# Substitutions in a nanobody directed at the helix-turn-helix domain of HI_1052

The target was the AraC/XylS-type helix-turn-helix domain of HI_1052, an uncharacterized transcriptional regulator from Haemophilus influenzae. The site was a largely helical surface on which leucine, isoleucine and phenylalanine side chains lay among several glutamines.

Target sequence: KRLNTALIAILQQPQNDWHIEQLAELATMSRANFIRIFQQHIGMSPGRFLTKVRLQSAAFLLKQSQQSVLAIALEVGYQSEAHFCKVFKNYYQLSPSQYRKS

Starting nanobody (VHH, 123 residues): QLQLVESGGGLVQAGGSLRLSCTASGFTRVMGWFRQGPGKEREFVASIFWLGLLPNYADSVKGRFTISRDNAKNTLYLQMNSLKSEDTAVYYCAAKGPRSFGPLTSPSSVDYWGKGTRVTVSS

Here is the predicted structure of the unmutated complex.
Amino acid sequence: KRLNTALIAILQQPQNDWHIEQLAELATMSRANFIRIFQQHIGMSPGRFLTKVRLQSAAFLLKQSQQSVLAIALEVGYQSEAHFCKVFKNYYQLSPSQYRKS
Amino acid sequence: QLQLVESGGGLVQAGGSLRLSCTASGFTRVMGWFRQGPGKEREFVASIFWLGLLPNYADSVKGRFTISRDNAKNTLYLQMNSLKSEDTAVYYCAAKGPRSFGPLTSPSSVDYWGKGTRVTVSS
Repeated sequence: KRLNTALIAILQQPQNDWHIEQLAELATMSRANFIRIFQQHIGMSPGRFLTKVRLQSAAFLLKQSQQSVLAIALEVGYQSEAHFCKVFKNYYQLSPSQYRKS
Repeated sequence: QLQLVESGGGLVQAGGSLRLSCTASGFTRVMGWFRQGPGKEREFVASIFWLGLLPNYADSVKGRFTISRDNAKNTLYLQMNSLKSEDTAVYYCAAKGPRSFGPLTSPSSVDYWGKGTRVTVSS
């Protein structure tokens, strides 16, 4: 499937600073066609999918490891703890610290 | 150091079913199953990525085996149906490390192995 290379990239390296052009190139598609086909097959934009993978990876690490919130944020691809906490809370309705305790 | 612990192996009649489990001690983005039959090399059975995506199977097990994972329990499963005598093997849970990229398709691509669980299919 033409999307598999881009999906594997996101799933294995969500911390990478992926741009749509890079992902489209991995899928051997134009940018416009990649966005359309990705939405069609995955049900969301590539950017939203990357965010989902990053936040779900972070949620797992919060429950299953002793790593600091900062270390987890960096590991999943955020450049600041403050930004990560905002995005995480918007997605899960709990701060990372609250999520770990829940 | 990622640890993988398999369970669920045993003796089963041909045509029967068995479910293998593998619990991982840490985070891994791709996990899979390999097996080693008597006098044979360790061979790929199935793999799956994080979030249950991109399941992949060896041709010999397609349609009979189903791989899945439960991210909340950090557990990988292999549902084996319509078992045949040639499925007799030690089944190994396998995973790649957090910085190891690409699919899990051959023994050389594996970073962490479980101890294995024996499956014997009698006729």

All structures and binding effects described here were computed, not measured. Residues are numbered sequentially along each chain, not by an antibody scheme. Each variant was made from the best design so far, and substitutions were carried forward only where stated.

## The binding loops around target Gln12

Carrying serine 100 to arginine in its third complementarity-determining region (CDR3), the binder was predicted to be essentially unchanged in binding from the start. Both side chains only grazed target Gln12, so the added charge apparently found no partner.

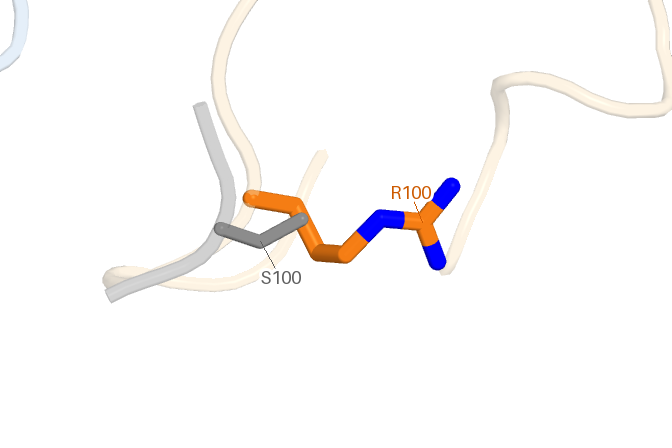
Serine 100 to arginine, with the old side chain gray and the new one orange; target residues, blue in other close-ups, are too distant to appear. In every panel, a dashed line is a polar contact in that particular model; only those that persist from model to model count as bonds in the text.

Benchmarked against the starting design, the arginine 29 to tyrosine variant ranked far lower for predicted binding. This CDR1 arginine had hydrogen-bonded to target Ser57 and the backbone of Leu11 and Gln12, while resting against Gln12 and Pro14. The variant could not be placed reliably, probably because a rigid phenol cannot replace a flexible side chain with several hydrogen-bond donors.

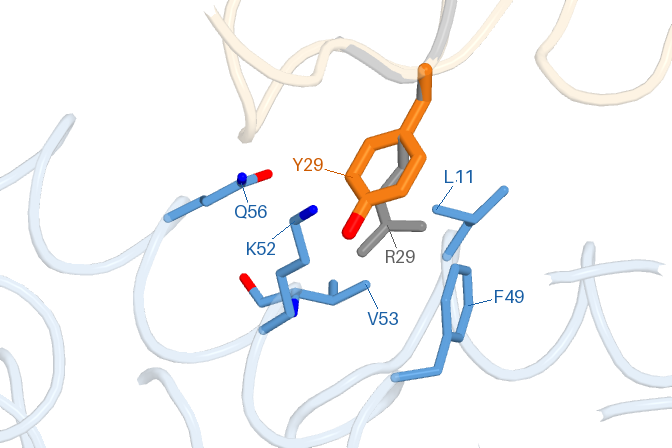
Arginine 29 to tyrosine, with the old binder overlaid on the new pose, near target Leu11, Phe49, Lys52, Val53 and Gln56.

Once phenylalanine 49 to tyrosine was introduced in CDR2, the binder was expected to bind about as before. Either ring lay against target Ile8, Leu11 and Gln12, suggesting that the hydroxyl was tolerated but added little. Contacts gained and lost elsewhere brought no net benefit.

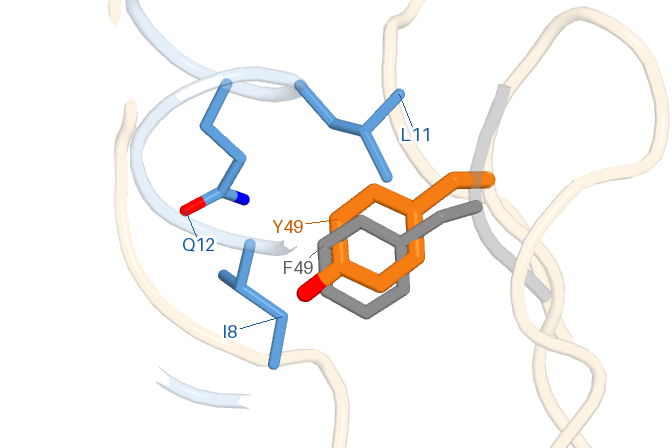
Binder phenylalanine 49 to tyrosine, beside target Ile8, Leu11 and Gln12.

With phenylalanine 101 to serine in CDR3, modelled binding was about level with the starting design. The ring's packing against target Gln12 and Gln13 dwindled to a marginal contact with Gln12. A new hydrogen bond from the backbone of binder Pro98 to target Gln13 may have compensated.

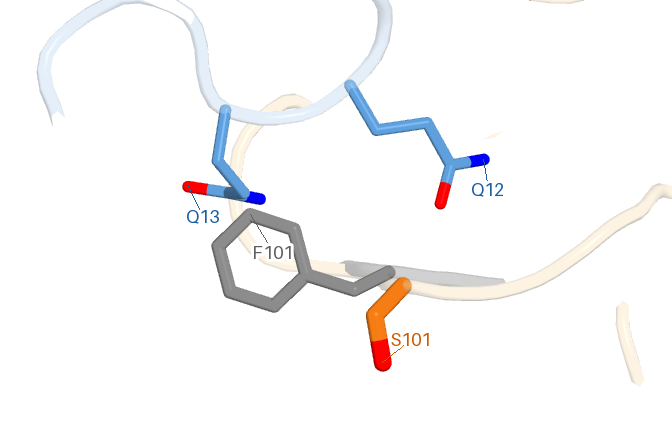
Phenylalanine 101 to serine, beside target Gln12 and Gln13.

Compared with the start, the variant combining leucine 53 to threonine and arginine 99 to serine ranked lower for predicted binding, and its pose was uncertain. Binder Leu53 had contacted target Leu11 and Phe49, whereas binder Arg99 had no stable partner. Lost hydrophobic packing was a plausible cause, but the substitutions were not separated.

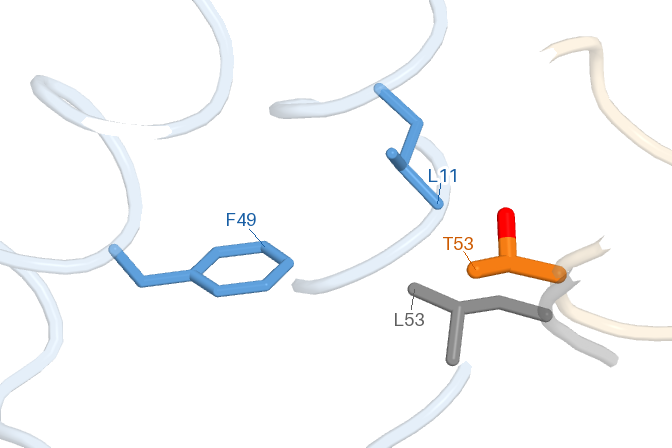
Leucine 53 to threonine, beside target Leu11 and Phe49.

Once phenylalanine 101 to asparagine was in place, the binder was predicted to bind far more loosely than the start. No dependable pose emerged. Losing the ring's contacts with target Gln12 and Gln13 did not explain this, since serine had been tolerated.

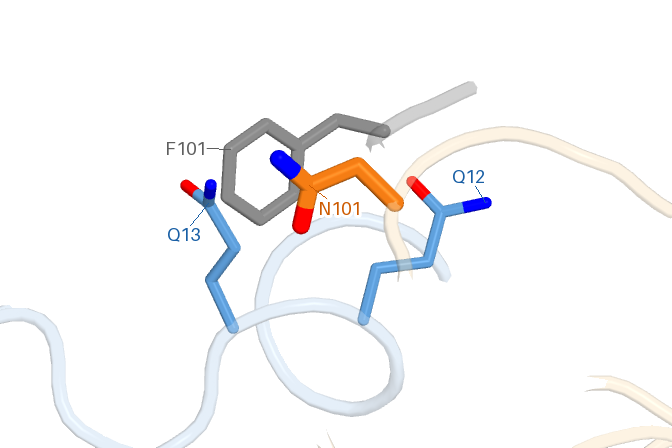
Phenylalanine 101 to asparagine, beside target Gln12 and Gln13.

## CDR3 and the aromatic residue at binder position 50

Carrying proline 98 to arginine, the binder was improved in predicted binding over the start and became the best design so far. Proline had made no persistent contact, whereas arginine formed a salt bridge with target Glu75. The long, positive side chain appeared to extend the interface to this acidic residue.

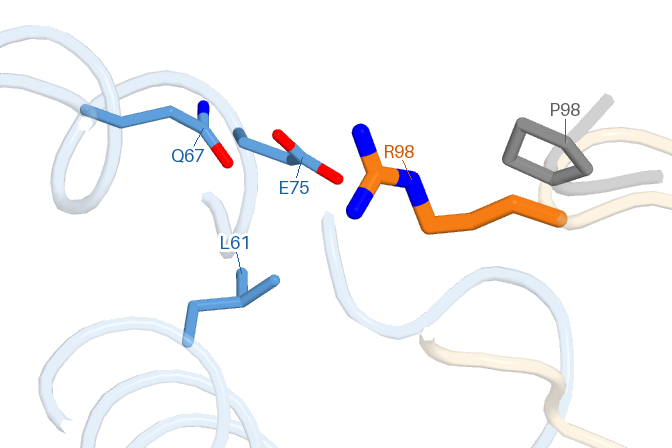
Proline 98 to arginine, beside target Leu61, Gln67 and Glu75.

Benchmarked against that design, the variant with tryptophan 50 to serine and lysine 96 to histidine ranked far lower for computed binding and had no reliable pose. Binder Trp50 had lain against target Gln56 and Ser57, while binder Lys96 only brushed target Gln12. Removing the large ring may have left a gap, although the histidine could also have contributed.

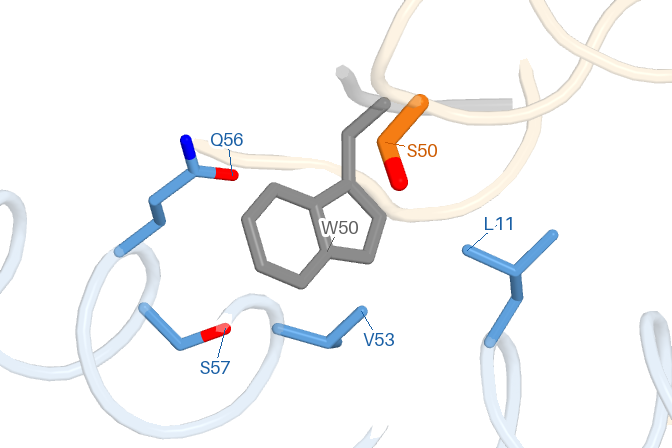
Tryptophan 50 to serine, beside target Leu11, Val53, Gln56 and Ser57.

Once tryptophan 50 to phenylalanine was introduced, the binder was predicted to bind more tightly, and the substitution was kept. The smaller ring preserved packing against target Gln56 and Ser57, and binder Phe27 gained contact with that serine. A compact aromatic residue may have let the neighboring loops settle more closely.

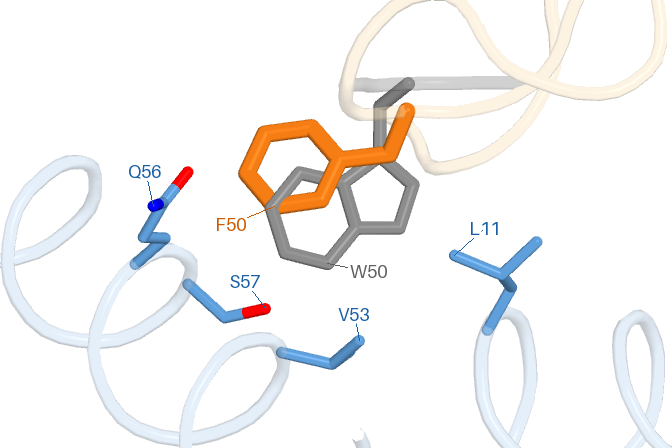
Tryptophan 50 to phenylalanine, beside target Leu11, Val53, Gln56 and Ser57.

Carrying phenylalanine 101 to alanine, the binder was impaired in modelled binding relative to the best design so far. Packing against target Gln13 gave way to glancing contacts with Gln12 and Gln13, and binder Arg29 lost its hydrogen bond to the target Leu11 backbone. Other contacts formed, however, and serine had been neutral in an earlier background, so size alone was an incomplete explanation.

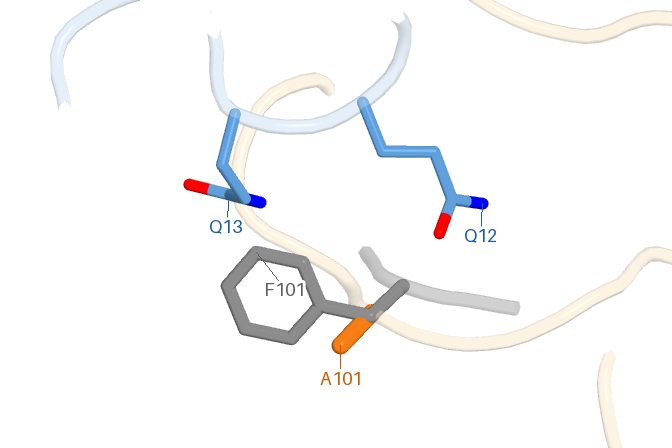
Phenylalanine 101 to alanine, beside target Gln12 and Gln13.

## The helix bearing target Ser57 and Phe60

Set against the best design so far, the phenylalanine 27 to tyrosine variant ranked far lower for predicted binding. This CDR1 ring had contacted target Ser57, Phe60 and Leu61. Tyrosine lost the Leu61 contact and hydrogen-bonded to Ser57, while binder Arg29 lost its own bond to that serine. The hydroxyl may have displaced a more valuable partner.

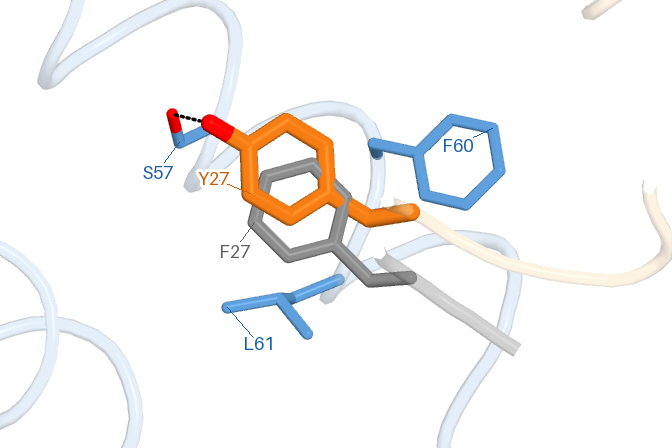
Phenylalanine 27 to tyrosine, beside target Ser57, Phe60 and Leu61.

Once phenylalanine 27 to tyrosine was combined with phenylalanine 50 to tyrosine, the binder was expected to bind far more loosely than the best design so far. Both rings kept their packing, and binder Tyr50 added hydrogen bonds to the backbone of target Gln56 and Ser57. Binder Tyr27 again bonded to target Ser57 while binder Arg29 did not, consistent with competition for that serine.

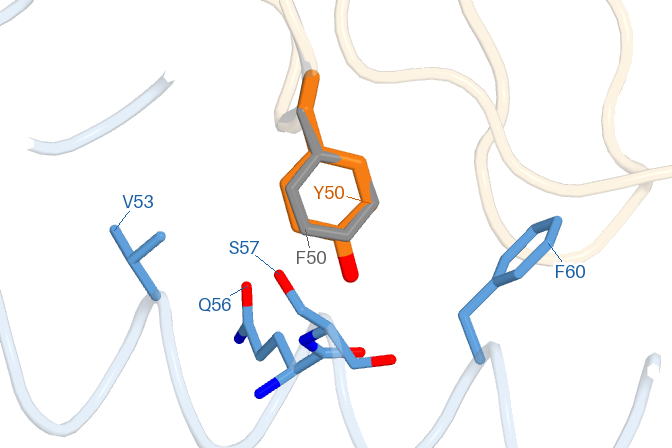
Phenylalanine 50 to tyrosine, beside target Val53, Gln56, Ser57 and Phe60.

## CDR2 and the target's first helix

Carrying leucine 54 to tryptophan, the binder was greatly impaired in predicted binding relative to the best design so far. Leucine had fitted against target Leu7 and Ile8. The variant's placement was uncertain, and the indole was perhaps too bulky for that helical face.

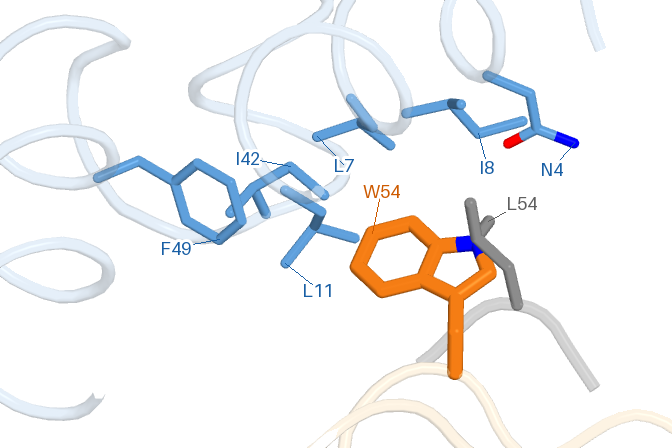
Leucine 54 to tryptophan, near target Asn4, Leu7, Ile8, Leu11, Ile42 and Phe49.

Benchmarked against the same design, the variant with leucine 51 to aspartate and leucine 54 to tyrosine ranked far lower for computed binding, without a credible pose. Binder Leu51 had contacted target Gln56, and binder Leu54 target Leu7 and Ile8. Burial of a charge, crowding by the ring, or both could have been responsible.

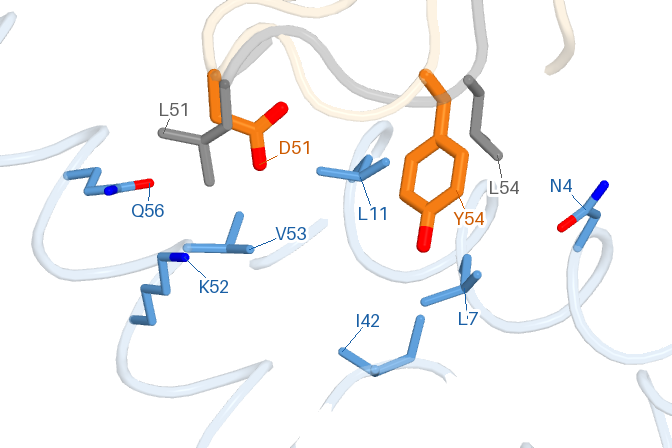
Leucine 54 to tyrosine and leucine 51 to aspartate, near target residues including Leu7, Leu11, Lys52 and Gln56.

Once phenylalanine 49 to tyrosine and lysine 96 to proline were both present, the binder was predicted to bind far more loosely and could not be positioned with confidence. Binder Phe49 had covered target Ile8, Leu11 and Gln12, whereas the lysine scarcely reached Gln12. Tyrosine alone had been neutral in the starting design, so proline may have distorted the base of CDR3, although it was not tested alone.

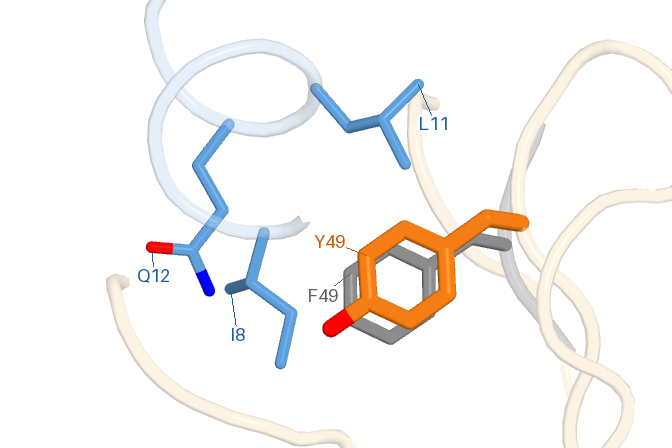
Binder phenylalanine 49 to tyrosine, beside target Ile8, Leu11 and Gln12.

With leucine 53 to phenylalanine, the binder was improved in modelled binding over the best design so far, and the substitution was retained. Both side chains contacted target Leu11 and Phe49, but the ring probably covered this hydrophobic patch more fully. Binder Phe101 also gained contact with target Ile8.

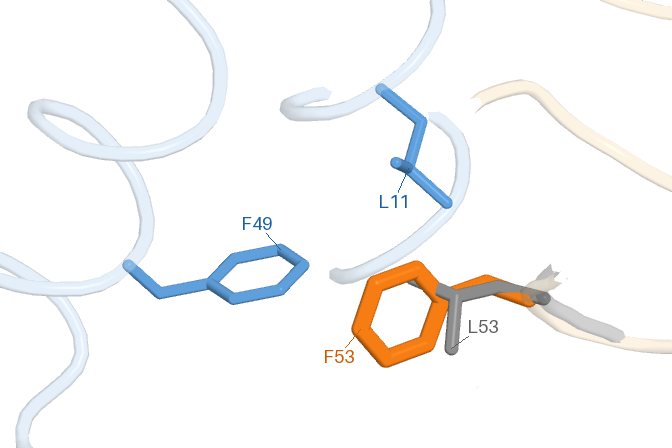
Leucine 53 to phenylalanine, beside target Leu11 and Phe49.

## CDR1 and CDR3 beside target Gln12 and Gln13

Compared with that design, the variant with valine 30 to leucine and phenylalanine 101 to isoleucine ranked higher for predicted binding, and both substitutions were carried forward. Either residue at binder position 30 only skimmed target Gln12. Binder Phe101 had by then contacted target Ile8, Ala9, Gln12 and Gln13, whereas isoleucine retained only Gln13. The contacts did not explain the gain, and neither substitution could be credited alone.

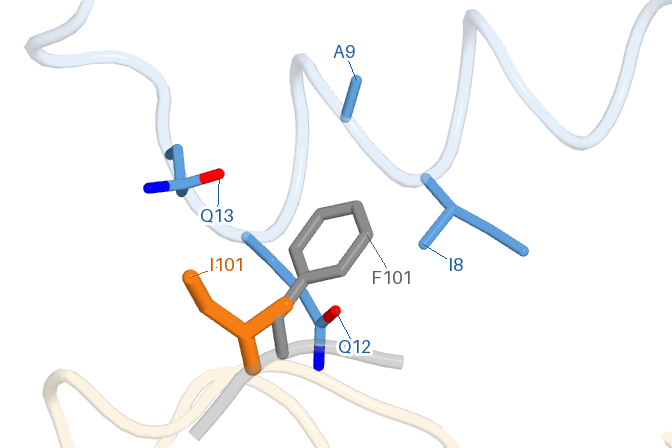
Phenylalanine 101 to isoleucine, beside target Ile8, Ala9, Gln12 and Gln13.

Once leucine 30 to asparagine was introduced, the binder was expected to bind far more loosely than the best design so far. The faint contact with target Gln12 persisted, while binder Arg98 lost a hydrogen bond to target Gln67 and gained packing against Leu61 and Glu75. The effect was probably indirect, as a nonpolar residue here may support the binder's loops.

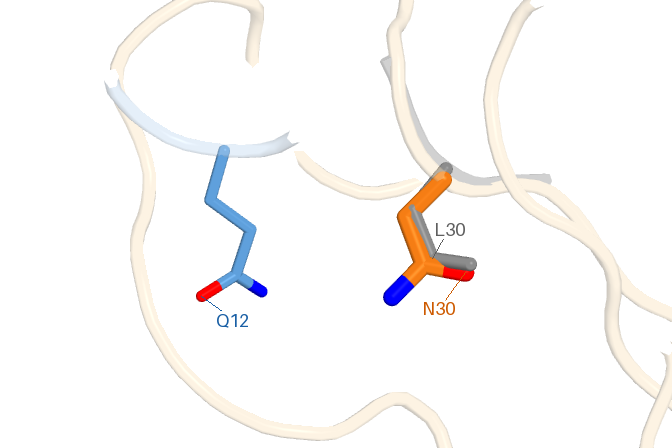
Leucine 30 to asparagine, beside target Gln12.

## The whole interface

The best design overall combined valine 30 to leucine, tryptophan 50 to phenylalanine, leucine 53 to phenylalanine, proline 98 to arginine and phenylalanine 101 to isoleucine. It ranked far above the start for predicted binding, and its interface was modelled with confidence.

Final sequence: QLQLVESGGGLVQAGGSLRLSCTASGFTRLMGWFRQGPGKEREFVASIFFLGFLPNYADSVKGRFTISRDNAKNTLYLQMNSLKSEDTAVYYCAAKGRRSIGPLTSPSSVDYWGKGTRVTVSS

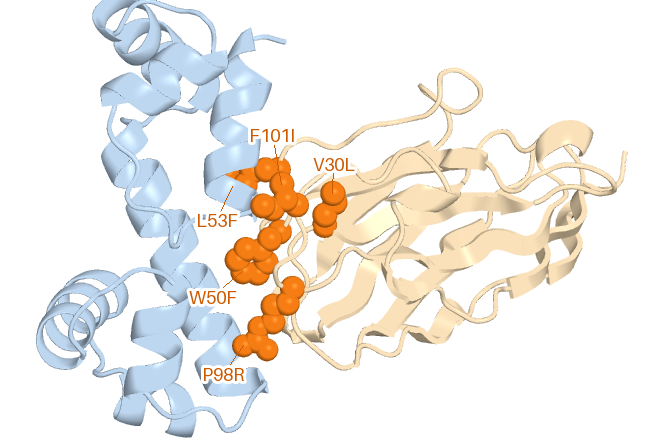
The whole final complex, with the target pale blue, the binder pale orange and side chains differing from the start as orange spheres.

The predictions favored a hydrophobic binding face supported by two arginines. Binder Phe27 and Phe50, flanked by Leu51 and Asn74, covered the helix bearing target Gln56, Ser57, Phe60 and Leu61. Binder Phe49, Phe53 and Leu54 covered target Leu7, Ile8, Leu11 and Phe49. Binder Arg29 hydrogen-bonded to target Ser57, binder Arg98 paired with target Glu75 and Gln67, and the backbone of binder Gly102 bonded to target Gln12. Aliphatic residues at binder positions 30 and 101 were favored as a pair.

The predictions argued against tyrosine at binder positions 27 and 29, tryptophan at 54, asparagine at 30 or 101, and alanine at 101. Serine at 50, aspartate at 51, threonine at 53, tyrosine at 54 and proline at 96 were suspect, though seen only in combinations. Overall, they favored well-fitted nonpolar side chains, with polar groups placed where they had a partner and did not displace an existing one.